# Varying an antibody against an LprI-like protein

The target is a lysozyme inhibitor LprI-like N-terminal domain-containing protein from Vibrionaceae: MKKRFYYPMVAAFILQTFFNTAFADYSKEFDQCIDTWGASTPSVVKCMNEELSKRDKLLNTAYKQYMARIQDFRKEDLRKTQRLWIQYRDAKCGMFYHSESGSGGLEDLSDCMITETIQRTKELNEGW

The starting binder is an antibody Fv, made of VH and VL: VH: QVQLVQSGAEVKKPGSSVKVSCKASGGTFSYNYMHWVRQAPGQGLEWIGRIFPEYGLTNYNQKFKGRATITADKSTSTAYMELSSLRSEDTAVYYCARQKSPASKNLAYWGQGTLVTVSS VL: QIQLTQSPSSLSASVGDRVTITCSASSSIENIYWYQQKPGKAPKAWIYYADLLESGVPSRFSGSGSGTDYTLTISSLQPEDFATYYCQQSDDLPWTFGGGTKVEIK

This is the structural model for those sequences.
Amino acid sequence: MKKRFYYPMVAAFILQTFFNTAFADYSKEFDQCIDTWGASTPSVVKCMNEELSKRDKLLNTAYKQYMARIQDFRKEDLRKTQRLWIQYRDAKCGMFYHSESGSGGLEDLSDCMITETIQRTKELNEGW
Amino acid sequence: QVQLVQSGAEVKKPGSSVKVSCKASGGTFSYNYMHWVRQAPGQGLEWIGRIFPEYGLTNYNQKFKGRATITADKSTSTAYMELSSLRSEDTAVYYCARQKSPASKNLAYWGQGTLVTVSS
Amino acid sequence: QIQLTQSPSSLSASVGDRVTITCSASSSIENIYWYQQKPGKAPKAWIYYADLLESGVPSRFSGSGSGTDYTLTISSLQPEDFATYYCQQSDDLPWTFGGGTKVEIK
Repeated sequence: MKKRFYYPMVAAFILQTFFNTAFADYSKEFDQCIDTWGASTPSVVKCMNEELSKRDKLLNTAYKQYMARIQDFRKEDLRKTQRLWIQYRDAKCGMFYHSESGSGGLEDLSDCMITETIQRTKELNEGW
Repeated sequence: QVQLVQSGAEVKKPGSSVKVSCKASGGTFSYNYMHWVRQAPGQGLEWIGRIFPEYGLTNYNQKFKGRATITADKSTSTAYMELSSLRSEDTAVYYCARQKSPASKNLAYWGQGTLVTVSS
Repeated sequence: QIQLTQSPSSLSASVGDRVTITCSASSSIENIYWYQQKPGKAPKAWIYYADLLESGVPSRFSGSGSGTDYTLTISSLQPEDFATYYCQQSDDLPWTFGGGTKVEIK
């Protein structure tokens, strides 16, 4: 179950627990980024943007590899699924942030983007 | 739904500054990057930089370091790009442009462009 | 920073021709993005993730490539396709564009 980041003192205990459960699929580089920049909302968002950039690269690799190994007549169907998935991800994750949701909504949107991208990468690597 | 409307054309002398505005409507202003891209007459596109308005986080092309300043006003949903110490080579159409989302890797929405002419 | 070299810089073609535009990166990138620009207009996002068409882009357009070498292909050129096409990378800051390929009426 994904959880929001918390501030340093209470977050030192809670952050350790929630990082181990909420961000289990994130890279070690994300943990190091947090260690370097701290757990304030601007710093967490910065580190999440870097994590998403890494996950976008893995997604693109998985997509290209799956595209290369499927039969030609299925390739247009795969392109359609990927376009629909990008739109779905953006719409779903956008629900977490409004002007009324505060800084927690920004972190939730960023986590949603990363988590969806990791899951889609697993799907593309598996194939169907 | 996203629309970007830029300020009007400007004629400037070398050594002066210009500040171009870009008013956004539709979509979320503060939680998405606004980019600035320029195009000299008959030339290609050149990325100047971007801002994430919610936190004022900026990135600049090193070519413009020290001369370009990108800011945003959340209350008016307006981004600004100021270029100082203008030279004739800065004559270009200046575009604001916006990603579809913070995670996107290209520019889905573009302003109409602002011609800045630098001449003595 | 990553330079993008487009080829050719311009080409002349007739309606119905197959047109291929290339974009070469100075180092390996994960994806390329394409824009169409008509004179006096802002660029339009055209292809993303190397081969996905933006909404409203006709199916005669396709993209392909990986690593350093990418292409945009128009299978049967139409009158509304005469424009300048730009590739773009966002693997690294600064974002960079290719020099453009102007597709002209023969």

The site is mostly helical. In the starting model, VH meets the target's T41, P42, N49 and L106, along with Y97 on a loop, while VL lies against N60, K64, R83 and I86. Throughout, binder residues carry VH or VL, and bare residue names belong to the target. Numbering runs sequentially along each chain, without an antibody scheme.

Every structure and binding effect here is computed, not measured.

## 1. VL E30N

Is E to N at VL position 30 good or bad for binding? This CDR-L1 glutamate rests against K57, hydrogen bonds to T61 and makes a backbone hydrogen bond with K64.

Good, by prediction, and the design becomes the running best. The asparagine sits against I86, which VL Y48 no longer touches. Such different neighbors suggest that the antibody has shifted on the target, so the gain may reflect a better overall fit.

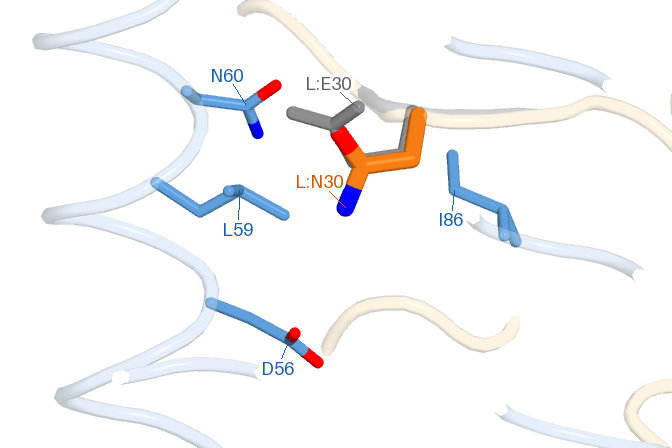
VL E30N near target D56, L59, N60 and I86, with the old binder overlaid on the new pose (old side chain gray, new orange, target blue). Each close-up shows one of several predicted models, with close polar atoms joined by dashes; the discussion ignores those that don't recur across predictions.

## 2. VH Y31A and VL S28I

Would Y to A at VH position 31, plus S to I at VL position 28, loosen the binder's grip? The tyrosine now lies against G102, and the serine grazes N60.

No, the predicted grip tightens, and both changes carry forward. The alanine contacts Y97, the isoleucine leans on N60 and K64, and VL D91 gains a hydrogen bond to N60. Less bulk in one loop and more in the other may seat the antibody better, though neither change is tested alone.

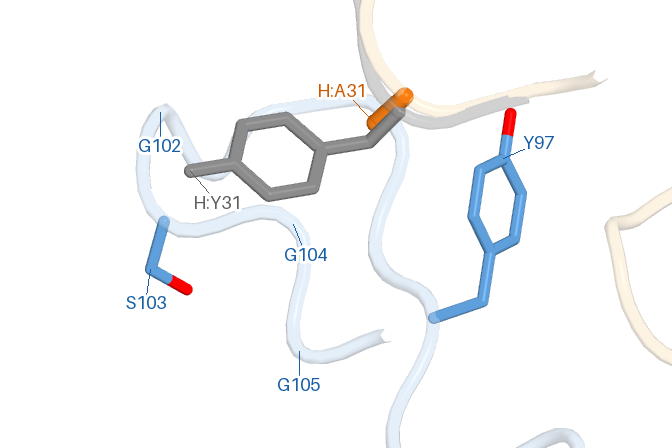
VH Y31A with target Y97 and G102 through G105.

## 3. VL Y49D and VL D51Y

Are Y to D at VL position 49 and D to Y at VL position 51 likely to harm binding? In CDR-L2, the tyrosine covers I86, Q87 and D90 and hydrogen bonds to D90, while the aspartate forms a salt bridge with R83.

Yes, they are predicted to be very harmful, and both are dropped. The model cannot place this binder reliably, so there are no new contacts to read. Putting a negative charge beside D90 while removing the partner of R83 is a plausible cause.

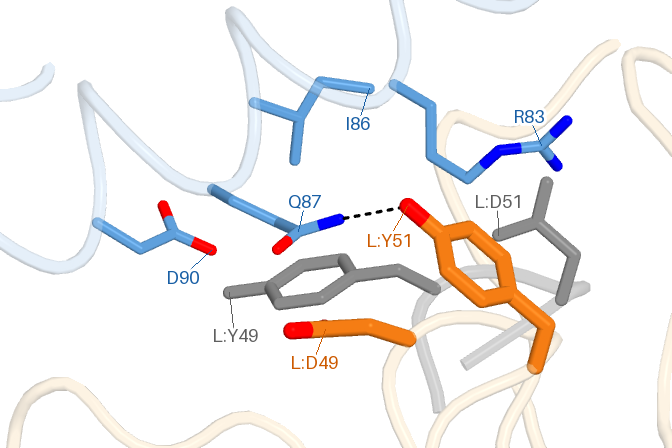
VL Y49D and VL D51Y with target R83, I86, Q87 and D90.

## 4. VL I29L and VL D92E

What would you expect from I to L at VL position 29 and D to E at VL position 92? The isoleucine brushes N60, and the CDR-L3 aspartate hydrogen bonds to S53 and pairs with the charge of K57.

Expect roughly unchanged binding, so the running best stands. The leucine still brushes N60. The longer glutamate keeps the salt bridge but loses S53, while VH Y55 gains a hydrogen bond to the backbone of S103. These small differences may cancel.

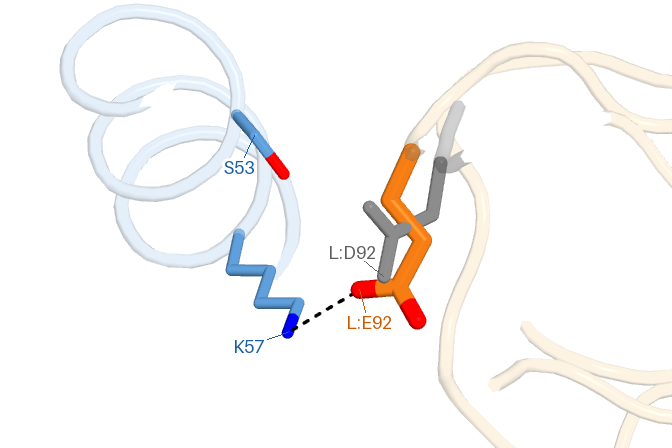
VL D92E with target S53 and K57.

## 5. VH T28E

Does T to E at VH position 28 make the binder less effective? This CDR-H1 threonine rests on S99 in the target's loop.

No, it is predicted to be about equally effective, and the change is not kept. The glutamate only skims Y97, so its charge probably finds little use. VL S66 picks up a hydrogen bond to R79, without evident net benefit.

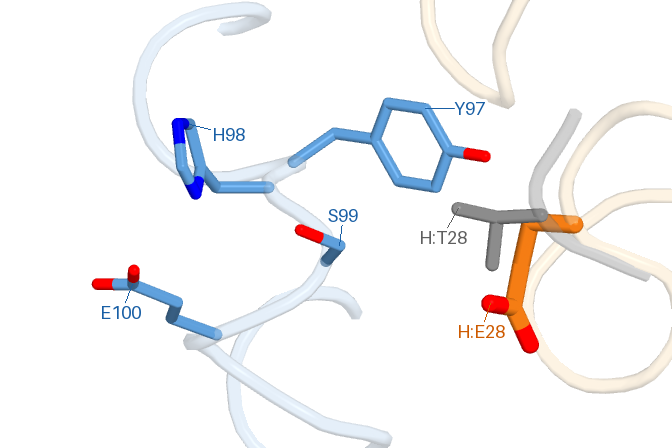
VH T28E with target Y97, H98, S99 and E100.

## 6. VL L52E

Is L to E at VL position 52 good or bad for binding? This CDR-L2 leucine lies against Q87.

Neither, by prediction, and the leucine stays. The glutamate makes only glancing contact with Q87, which suggests that a nonpolar side chain adds little here.

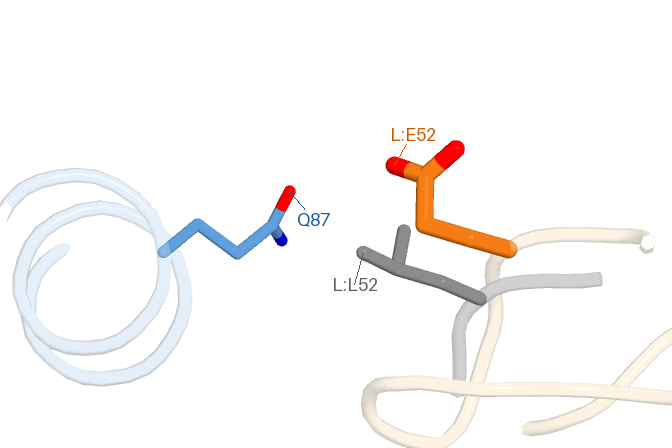
VL L52E with target Q87.

## 7. VH A103R

Would the binder lose grip with A to R at VH position 103? This CDR-H3 alanine is in light contact with D90, G94 and L109.

Yes, the predicted grip loosens sharply, and the alanine stays. No dependable bound arrangement emerges. Arginine could in principle pair with D90, but the space beside these helical residues is probably too small for it.

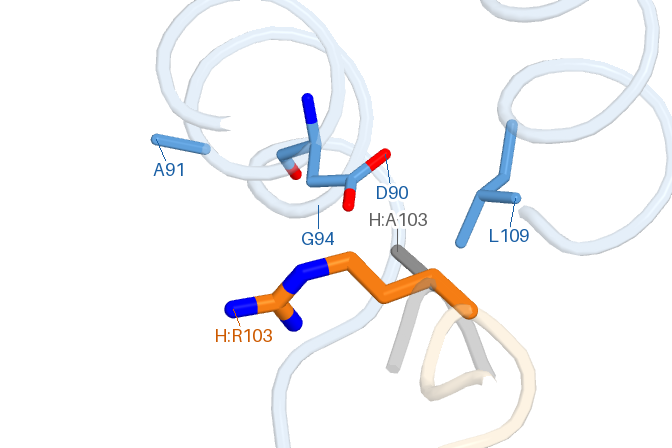
VH A103R with target D90, A91, G94 and L109.

## 8. VH F52V and VH S104T

Are F to V at VH position 52 and S to T at VH position 104 likely to be harmful? The CDR-H2 phenylalanine presses on L106, and the CDR-H3 serine has no consistent target contact.

No, the pair is predicted to help and joins the running best. The valine still reaches L106, and the threonine remains unengaged. VH P102 settles onto L106 and L109, and VH Y33 gains a hydrogen bond to N49, although VL N30 loses one to D56. The smaller valine may let nearby loops approach, but the threonine could also contribute by shaping CDR-H3.

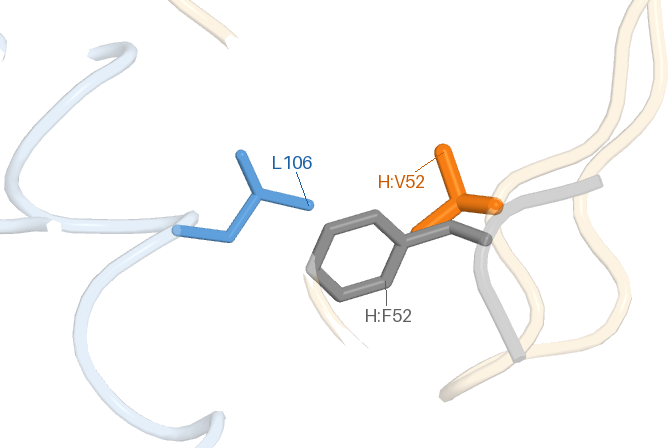
VH F52V with target L106.

## 9. VH S30H

What should we expect from S to H at VH position 30? This CDR-H1 serine just reaches S103.

Expect about the same binding, with no update to the running best. The histidine grazes S99 and S101, and VH E54 loses its contact with S103. The position seems too peripheral for either side chain to matter much.

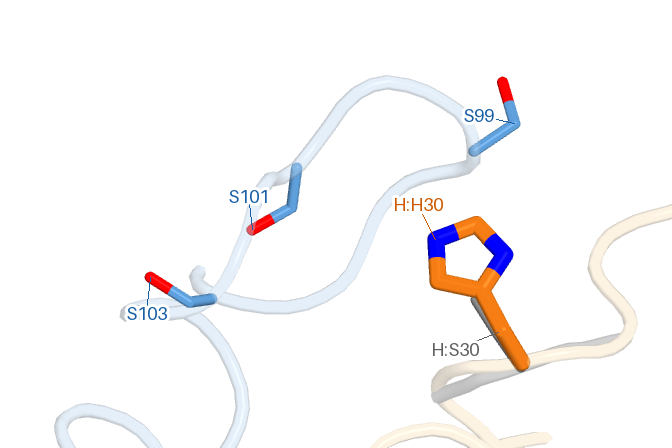
VH S30H with target S99, S101 and S103.

## 10. VH P102G and VL N30T

Do P to G at VH position 102 and N to T at VL position 30 make the binder less effective? The proline nestles against Y97, L106 and L109. The asparagine hydrogen bonds to N60 and touches I86.

Yes, predicted binding weakens, and neither change is kept. The glycine loses L106 and only skims Y97 and L109, while the threonine keeps I86 but loses the bond to N60. Lost nonpolar contact, a floppier CDR-H3 and the missing hydrogen bond could each play a part.

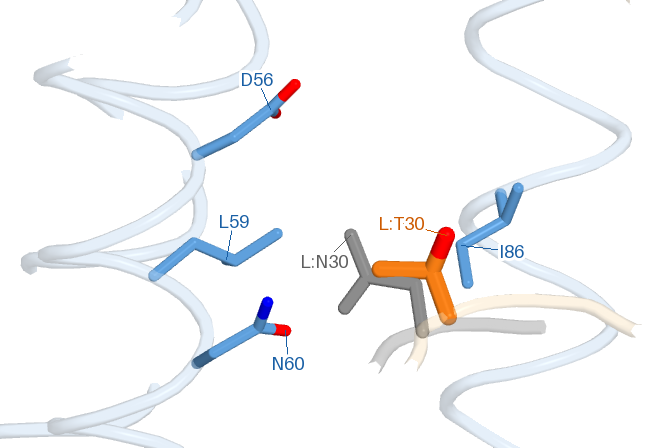
VL N30T with target D56, L59, N60 and I86.

## 11. VH Y55W and VL Y49T

Good or bad for binding: Y to W at VH position 55, with Y to T at VL position 49? The VH tyrosine, in CDR-H2, covers T41, P42, V45 and L106. The VL tyrosine spans I86, Q87 and D90, hydrogen bonding to the last.

Very bad, by prediction, so the running best holds. The tryptophan loses V45, and the threonine offers only a hydrogen bond to Q87. VL Y48 bonds to D90 and VL L52 meets Q87, but VL N30 comes off I86. As in design 3, losing the VL tyrosine may be costly, though neither design isolates it.

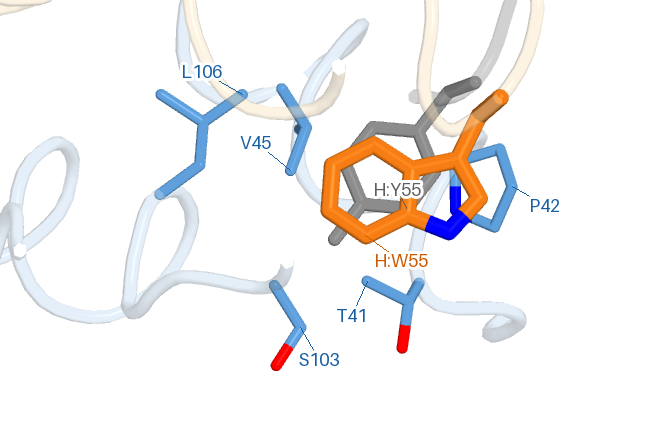
VH Y55W with target T41, P42, V45, S103 and L106.

## 12. VH Y55L

Would Y to L at VH position 55 loosen the grip? The change replaces the ring lying across T41, P42, V45 and L106.

No, the modelled grip tightens, and this is the new running best. The leucine gives up polar T41 but holds P42, V45 and L106. A compact hydrocarbon side chain probably suits this nonpolar patch better than a large ring with a hydroxyl.

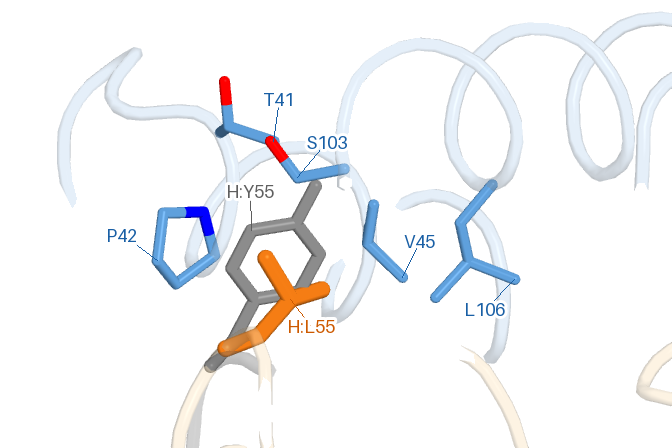
VH Y55L with target T41, P42, V45, S103 and L106.

## 13. VH Y33K

Is Y to K at VH position 33 likely to harm binding? This CDR-H1 tyrosine hydrogen bonds to N49.

Yes, the predicted harm is large, and the tyrosine stays. The lysine finds no lasting partner, VH N32 and VH S101 lose Y97, and VH P102 loses L106. The ring may brace the surrounding loops in a way that a flexible, charged chain cannot.

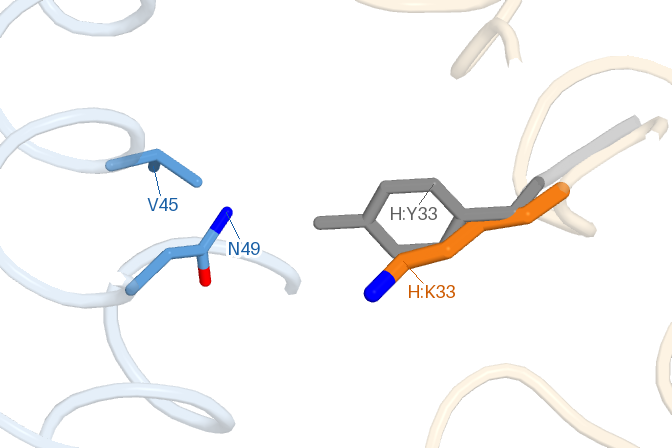
VH Y33K with target V45 and N49.

## 14. VH L55H

What would you expect from L to H at VH position 55? The leucine sits on P42, V45 and L106.

Expect much weaker binding, so the leucine remains. The histidine touches T41 and P42 but leaves V45 and L106. Its polar ring is probably a poorer match for those greasy side chains than either leucine or tyrosine.

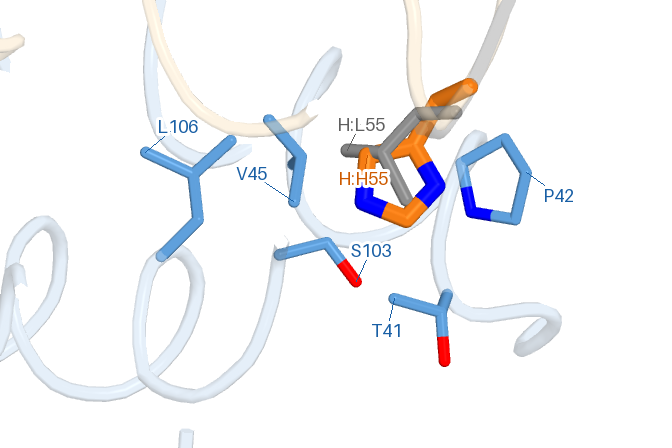
VH L55H with target T41, P42, V45, S103 and L106.

## 15. VL L52P

Does L to P at VL position 52 make the binder less effective? In the running best, this leucine only brushes Q87.

Yes, it is predicted to be less effective, and the change is dropped. The proline also brushes Q87, but VH A31 loses Y97, VH L55 loses L106, and VL D91 loses its hydrogen bond to N60. Since glutamate is tolerated here, proline's constrained backbone is the likelier problem, perhaps bending the loop and tilting the binder.

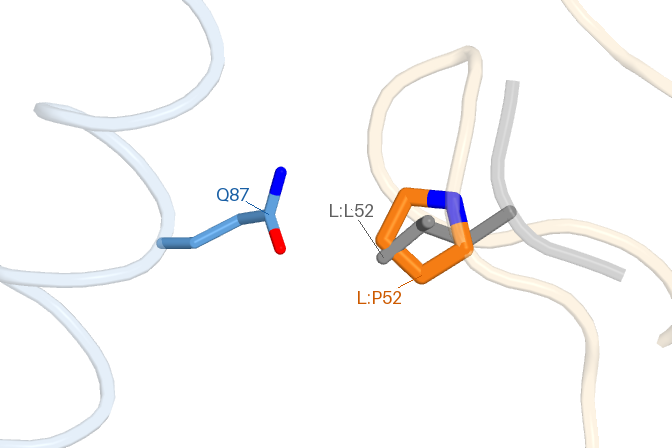
VL L52P with target Q87.

## What this target wants

The best design overall is design 12: VH: QVQLVQSGAEVKKPGSSVKVSCKASGGTFSANYMHWVRQAPGQGLEWIGRIVPELGLTNYNQKFKGRATITADKSTSTAYMELSSLRSEDTAVYYCARQKSPATKNLAYWGQGTLVTVSS VL: QIQLTQSPSSLSASVGDRVTITCSASSIINNIYWYQQKPGKAPKAWIYYADLLESGVPSRFSGSGSGTDYTLTISSLQPEDFATYYCQQSDDLPWTFGGGTKVEIK

It carries VH Y31A, F52V, Y55L and S104T, along with VL S28I and E30N. It is predicted to bind far better than the start, with moderate confidence in the modelled interface.

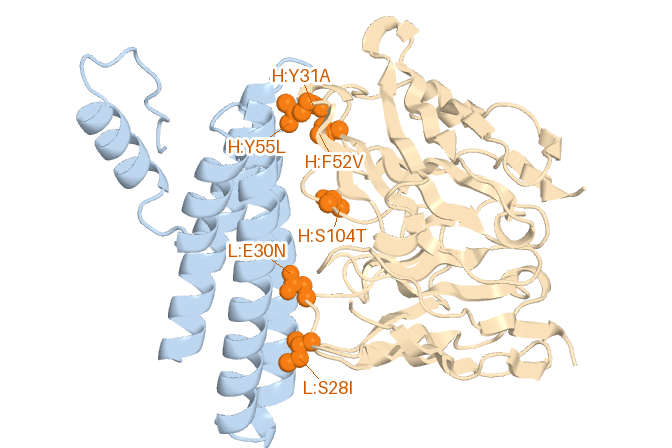
The final complex, with the target pale blue, the binder pale orange and side chains that differ from the start as orange spheres.

On VH, the predictions favor compact nonpolar side chains over the target's P42, V45, L106 and L109. Leucine at VH 55 has the clearest support, while valine at VH 52 and proline at VH 102 are tested only in paired changes, as is alanine at VH 31 beside Y97. They also favor tyrosine at VH 33 for N49 and a small residue at VH 103.

On VL, the preferred chemistry is more polar: asparagine at VL 30 bonding to D56 and N60, tyrosine at VL 49 bonding to D90, and acids at VL 51 and VL 92 facing R83 and K57. Isoleucine at VL 28 adds contact with N60 and K64. Of these, only the asparagine is supported by a single change.

The predictions argue against arginine at VH 103, lysine at VH 33, histidine at VH 55 and proline at VL 52, and suggest caution in replacing VL Y49 or VH P102. The changes tried at VH 28 and VH 30, on the rim of the site, make little predicted difference.